# Shaping a minibinder against RNA 2',3'-cyclic phosphodiesterase

The starting design is a helical minibinder of 70 residues that lays its first helix across the target, an RNA 2',3'-cyclic phosphodiesterase from Pseudomonadota. That helix supplies most of the interface, with polar residues in its middle and aromatic ones toward its end, while helix 3 adds contacts alongside. All structures and binding outcomes here are predictions from modelled complexes, not measurements.

Target sequence: MTASRRIFFALWPDPSVAQALDALAAEAHTVCGGRRMRRDTLHLTLAFLGDVDAAQFGVANAVADEVAQKVGAGGTALHIDRLACWKHNHIVWAGCDSVPDAVVGLADELAATLRRHGFQLDRRPFAAHVTLLRNARCGGELPPAPALDWPVREFVLAQSRPGPAGARYEIVGRWPLAGPPLQPMG

Starting binder: GGGPMTEEQAAEWVDLNDIMHYLEAEYFFFYNEPDKAKEQGYTEEEIKEILKILDKEFLTAFKMMSELEQ

In silico complex, binder last:
Amino acid sequence: MTASRRIFFALWPDPSVAQALDALAAEAHTVCGGRRMRRDTLHLTLAFLGDVDAAQFGVANAVADEVAQKVGAGGTALHIDRLACWKHNHIVWAGCDSVPDAVVGLADELAATLRRHGFQLDRRPFAAHVTLLRNARCGGELPPAPALDWPVREFVLAQSRPGPAGARYEIVGRWPLAGPPLQPMG
Amino acid sequence: GGGPMTEEQAAEWVDLNDIMHYLEAEYFFFYNEPDKAKEQGYTEEEIKEILKILDKEFLTAFKMMSELEQ
């Protein structure tokens, strides 16, 4: 039996962004209840690949190398300024009123390149959101919408592993995003 | 119950977690971006029916995940 990996491409928050999202989730949880996502699992999915074998894992890494050289999303920031609840399925999530074209382009290029290499992906376009609560009850007033800047400096390949408290995520690849050649970010 | 999940339970929980991911992507598209769905040929009536189906699938997944946790 060949070992498999459960993987997806994502934007992963740095510690300060993760702390801010976690604080927002804590506030929402006091109103809505439900299951609060752990700080170390907060992320924005770019492309979900599911179970892959060793050959497919190698191809996924090669796709990321190709896309990272192509896409100029460096110097872009997400502005997390929405907090919303899907009332009937009990998901509370954070998102963007306006998603930068560079981030949409990154997600689109990942999906297109993965499909050219034979991956079966979701039919739906990139859905820029961070799940904060599941199984929540949105009867009360949510906290004020956030105003959180999330600089986009890289994308990652994450592996999901079973653990005693649910999913554990391990970053198994990182790709810095190309930006203007004369613009080191500090 | 009470206690950490077995290896088999944790694997099943992660399978359900992946399903949750697909459901969230589908729901975002139909609920948050219905104009894009209409551009792809979905009618307003079809979108409403799809969202009802997705709501039911979410609640089923939540119940199954909760049972694995305790």

Each round mutates the parent, the best design so far, and is compared with it.

## Helix 3 and the ends of helix 1

Round 1 changes aspartate 55 to asparagine and phenylalanine 62 to tyrosine, both in helix 3. Asp55 rests against target His88, and Phe62 against target Ile91, Arg134 and Asn135. The variant comes out behind in the prediction. Asn55 adds a hydrogen bond to target Asn89, but Tyr62 leaves Ile91, and binder Met5 loses its backbone hydrogen bond to target Pro164. These losses may outweigh the gains.

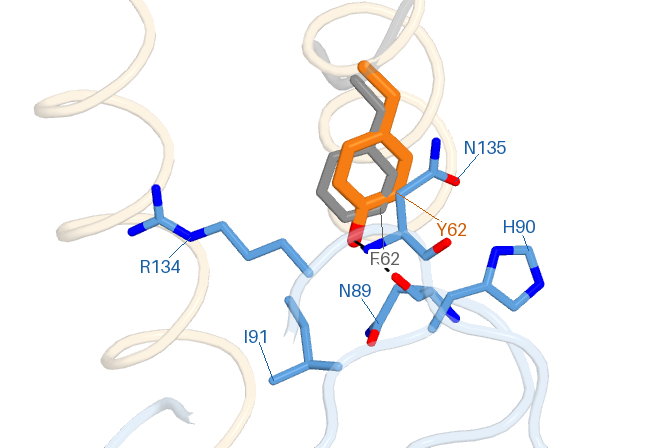
Phenylalanine 62 to tyrosine near target Ile91, Arg134 and Asn135, with the old side chain gray, the new one orange and target residues blue. Only one of the repeated predictions is pictured each time, with dashes for its possible hydrogen bonds; some don't hold up in repeat predictions, and the text doesn't count them.

Round 2 takes asparagine 32 to glycine and aspartate 55 to leucine. Asn32, late in helix 1, hydrogen-bonds to target Trp86, and Asp55 touches target His88. The modelled interaction gets much weaker, and the binder has no reliable placement. Glycine removes the bonding side chain and may loosen the helix, though either mutation could be responsible.

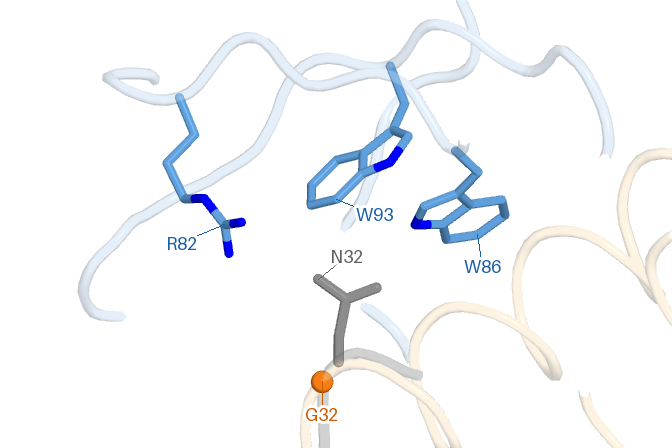
Asparagine 32 to glycine, overlaid on the parent's pose, near target Arg82, Trp86 and Trp93.

Round 3 changes tryptophan 13 to methionine and phenylalanine 58 to glutamine. Trp13, early in helix 1, covers target Arg35, Gly166 and Ala167, while Phe58 in helix 3 meets target Asn89 and Ile91. The pair is predicted to weaken binding greatly. No dependable complex emerges, perhaps because two broad rings give way to flexible chains.

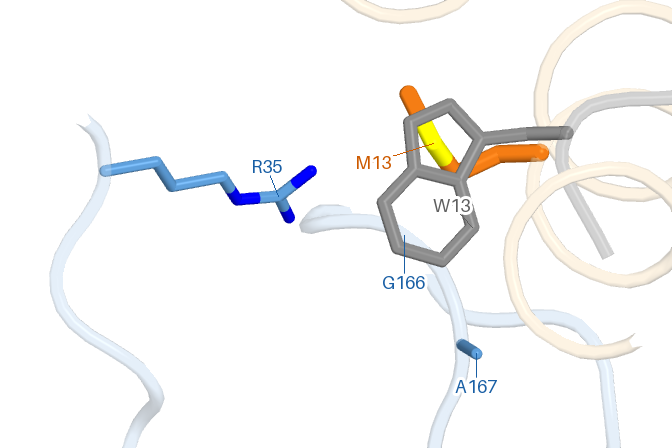
Tryptophan 13 to methionine beside target Arg35, Gly166 and Ala167.

## Along helix 1 and the target's Arg124 loop

Round 4 changes alanine 11 to valine and glutamate 26 to tryptophan. Ala11 only grazes target Arg6 and Pro162, and Glu26 forms a salt bridge with target Arg124. This variant is expected to be a stronger binder and becomes the parent, carrying both mutations forward. Val11 now sits against Pro162, and Trp26 spreads over target Arg123, Arg124 and Pro125. An indole can lie flat against arginine and proline, which may repay the lost salt bridge, but this round cannot divide the credit.

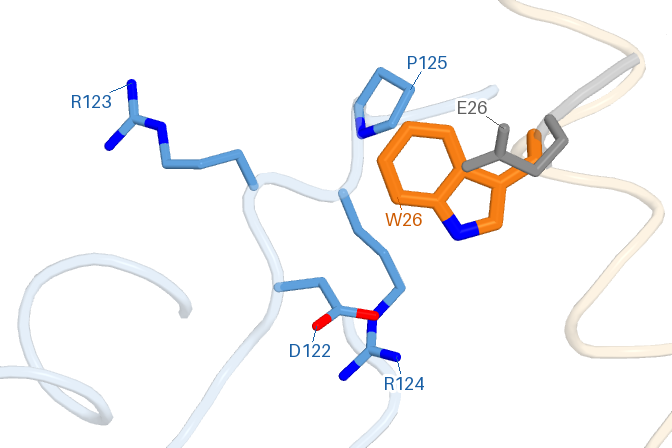
Glutamate 26 to tryptophan beside target Arg123, Arg124 and Pro125.

Round 5 tests tyrosine 27 to histidine with glutamate 69 to aspartate. Tyr27 leans on target Trp86 and Asn89, and Glu69 in helix 3 pairs with target Arg35. The combination is computed to be strongly unfavorable, leaving the binder's position uncertain. Both replacements are smaller and may fall short of their partners.

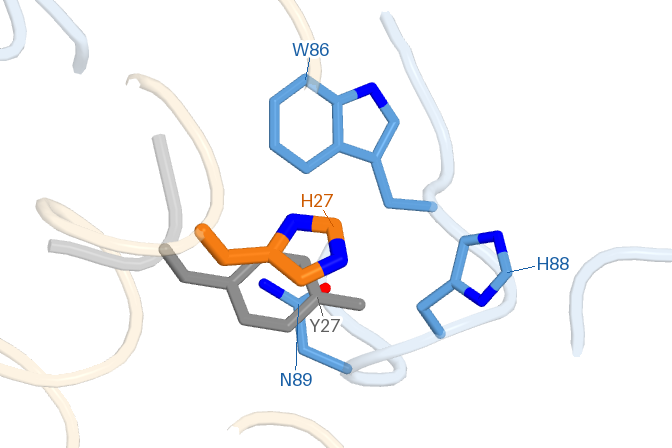
Tyrosine 27 to histidine near target Trp86, His88 and Asn89.

In round 6, the mutations are valine 14 to tyrosine and methionine 20 to tryptophan. Val14 fits against target Arg161, Pro162 and Ala167, and Met20 against target Arg134. The variant falls far behind in the prediction, without a well-defined complex. Crowding by either larger side chain is a plausible cause.

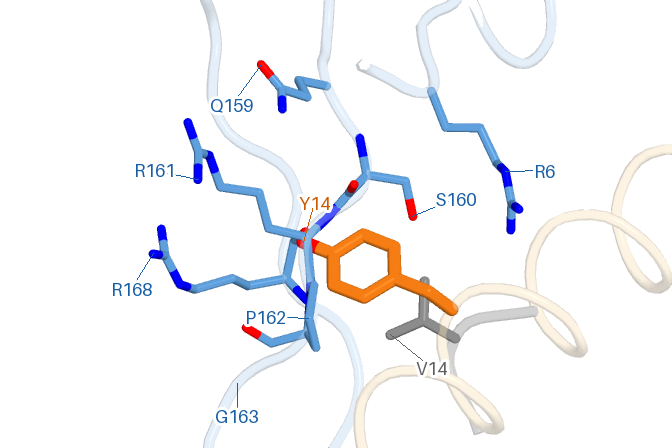
Valine 14 to tyrosine, overlaid on the parent's pose, near target Arg6, Arg161 and Pro162.

Round 7 changes only tryptophan 26 to leucine, replacing the ring that covers target Arg123, Arg124 and Pro125. The modelled interaction gets weaker. Leu26 merely brushes Pro125, suggesting that this loop needs a broad side chain and that hydrophobicity alone is not enough.

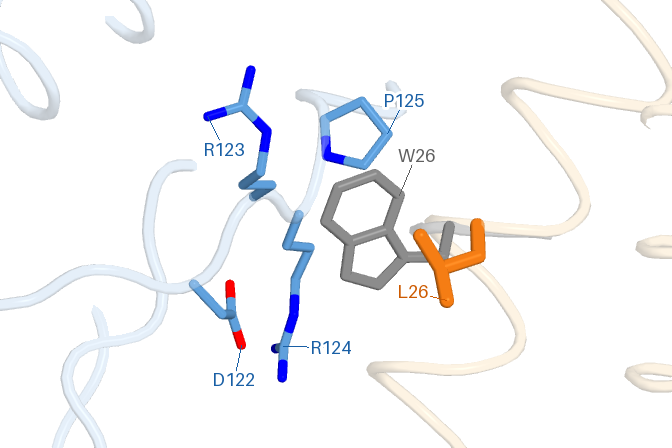
Tryptophan 26 to leucine beside target Arg123, Arg124 and Pro125.

## The aromatic patch, the polar center and their flanks

Round 8 takes phenylalanine 28 to isoleucine in helix 1. Phe28 nestles among target Trp86, Trp93, Ala127 and His129. The result is expected to be a much weaker binder, and it cannot be placed with confidence. A shorter, branched side chain probably cannot match a flat ring among these aromatic neighbors.

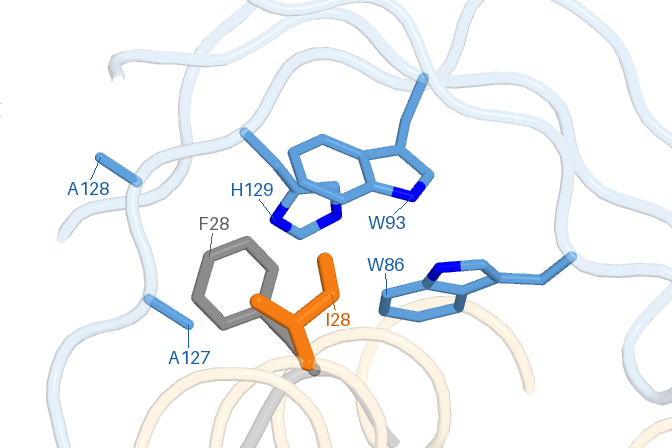
Phenylalanine 28 to isoleucine among target Trp86, Trp93, Ala127 and His129.

Round 9 combines tyrosine 22 to aspartate with aspartate 55 to tyrosine. Tyr22 touches target Phe48 and Arg124 and hydrogen-bonds to target Asp122, while Asp55 meets target His88. Together they are predicted to weaken binding sharply, and the model settles on no trustworthy arrangement. Asp22 would lose ring contacts and bring a like charge near Asp122, although the bulk of Tyr55 could also matter.

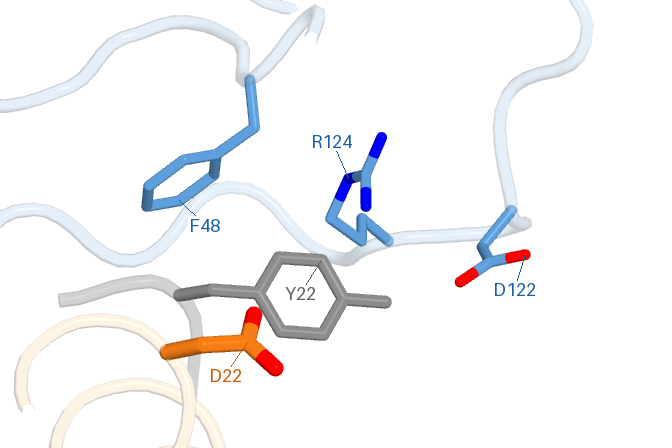
Tyrosine 22 to aspartate, overlaid on the parent's pose, near target Phe48, Asp122 and Arg124.

Round 10 tests methionine 20 to tryptophan alone, where Met20 lies along target Arg134. It is computed to be highly unfavorable, with no reliable complex. The rigid indole probably lacks room. This mutation could account for round 6 by itself, so the effect of Tyr14 remains unknown.

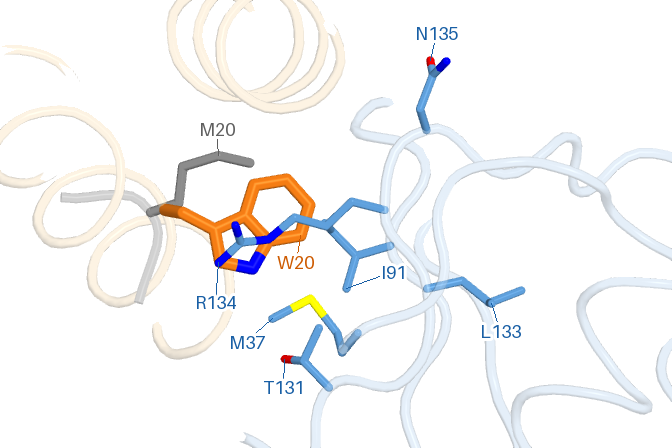
Methionine 20 to tryptophan, overlaid on the parent's pose, near target Ile91, Leu133 and Arg134.

Round 11 changes glutamate 24 to serine. From the middle of the interface, Glu24 touches target Trp86, hydrogen-bonds to target His129 and Thr131, and forms a salt bridge with target Arg134. The modelled interaction gets far weaker and its geometry becomes uncertain. Serine likely lacks both the reach and the charge to sustain this network.

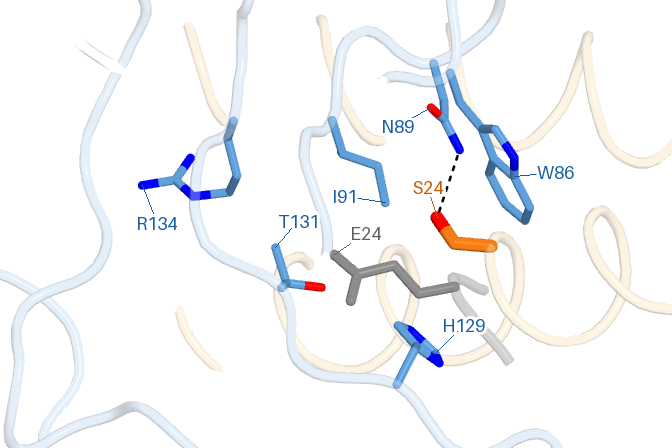
Glutamate 24 to serine near target Trp86, His129, Thr131 and Arg134.

Round 12 takes histidine 21 to glutamate and tryptophan 26 to glutamate. His21 contacts target Phe8 and Phe48 and hydrogen-bonds to target His43 and Thr45, while Trp26 covers the target's Arg124 loop. The variant is expected to be a weaker binder. Glu21 keeps only the Thr45 bond, and Glu26 scarcely reaches Arg124, without its original salt bridge. Lost ring contacts at either site may explain the decline.

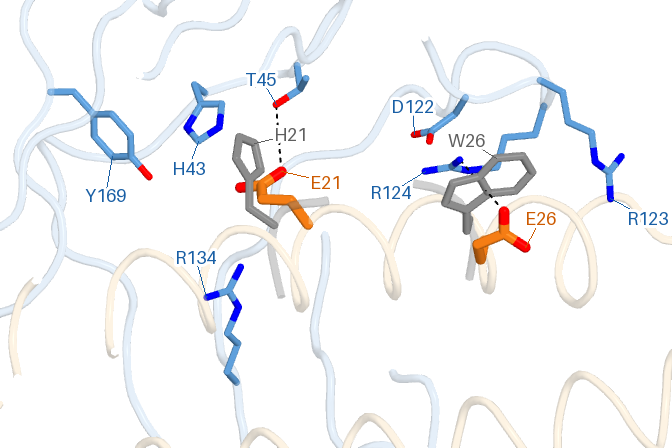
Histidine 21 to glutamate and tryptophan 26 to glutamate, with target His43, Thr45, Arg123 and Arg124.

Round 13 alters helix 3, changing phenylalanine 58 to methionine and glutamate 69 to phenylalanine. In the parent, Phe58 touches target Asn89 and Glu69 pairs with target Arg35. The design comes out far behind in the prediction and finds no convincing position. Phenylalanine cannot keep the salt bridge, but losing the ring at binder position 58 may contribute too.

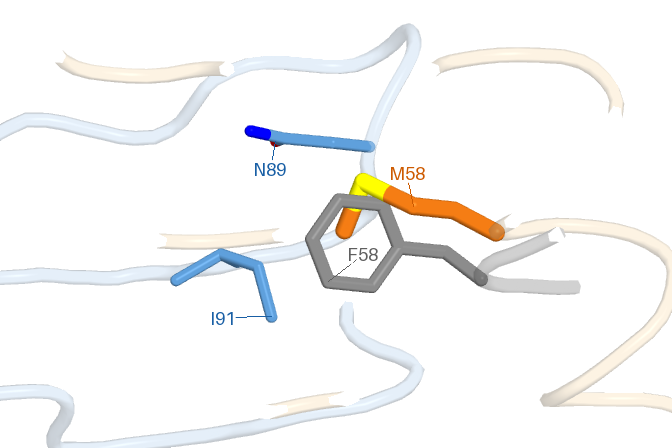
Phenylalanine 58 to methionine beside target Asn89 and Ile91.

Round 14 changes histidine 21 to threonine and glutamate 24 to threonine. His21 bonds to target His43 and Thr45, and Glu24 to target His129, Thr131 and Arg134. The pair is predicted to weaken binding severely, leaving no credible complex to inspect. As in round 11, a short, neutral residue at binder position 24 probably breaks the polar network, and threonine also tends to suit helices poorly.

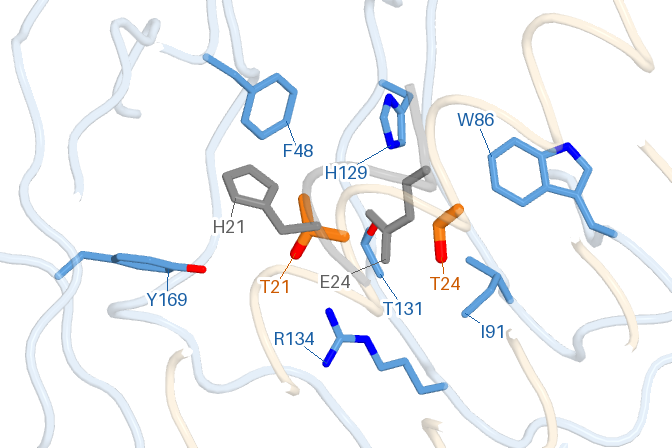
Histidine 21 to threonine and glutamate 24 to threonine, overlaid on the parent's pose, near target Phe48, His129, Thr131 and Arg134.

Round 15 takes phenylalanine 28 to tyrosine, at the site lined by target Trp86, Trp93, Ala127 and His129. The mutation is computed to be favorable and is kept. Tyr28 retains all those neighbors and also reaches target Ala128. The ring likely preserves the fit that isoleucine could not, while the hydroxyl extends it, though no new hydrogen bond appears there.

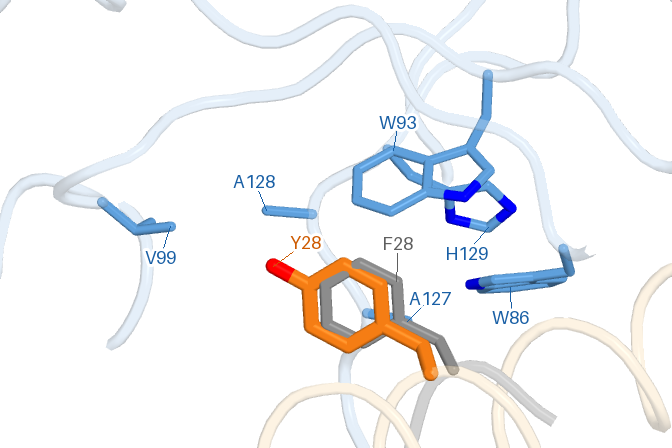
Phenylalanine 28 to tyrosine among target Trp86, Trp93, Ala127, Ala128 and His129.

## The whole interface

The best design comes from round 15 and carries Val11, Trp26 and Tyr28. It is expected to be a much stronger binder than the starting design, and its interface is modelled with confidence.

Final binder: GGGPMTEEQAVEWVDLNDIMHYLEAWYYFFYNEPDKAKEQGYTEEEIKEILKILDKEFLTAFKMMSELEQ

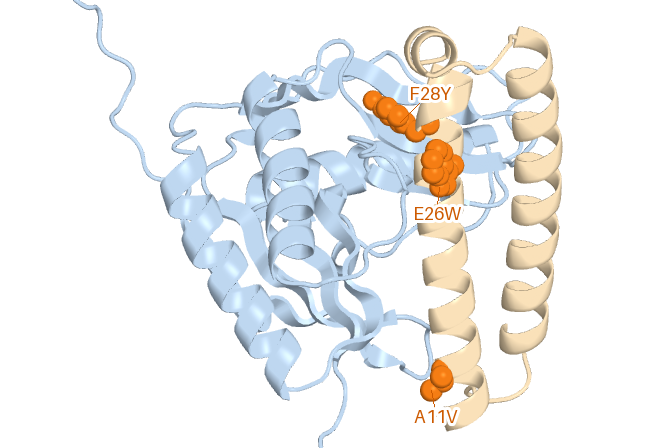
The final complex, with the target pale blue, the binder pale orange and the side chains that differ from the start as orange spheres.

The predictions favor a first helix that combines a polar anchor with broad aromatic contacts. Single mutations give the clearest evidence: glutamate at binder position 24 to engage target His129, Thr131 and Arg134, tryptophan at 26 over the target's Arg124 loop, tyrosine at 28 beside target Trp86 and Trp93, and slender methionine at 20 rather than tryptophan.

With less certainty, since they were changed only in pairs, the predictions also favor keeping binder Val11, Trp13, Tyr22, Tyr27 and Asn32, along with Asp55, Phe58, Phe62 and Glu69 in helix 3. They argue against shortening and neutralizing the central glutamate, adding bulk at position 20, or trading the rings at 26 and 28 for aliphatic side chains.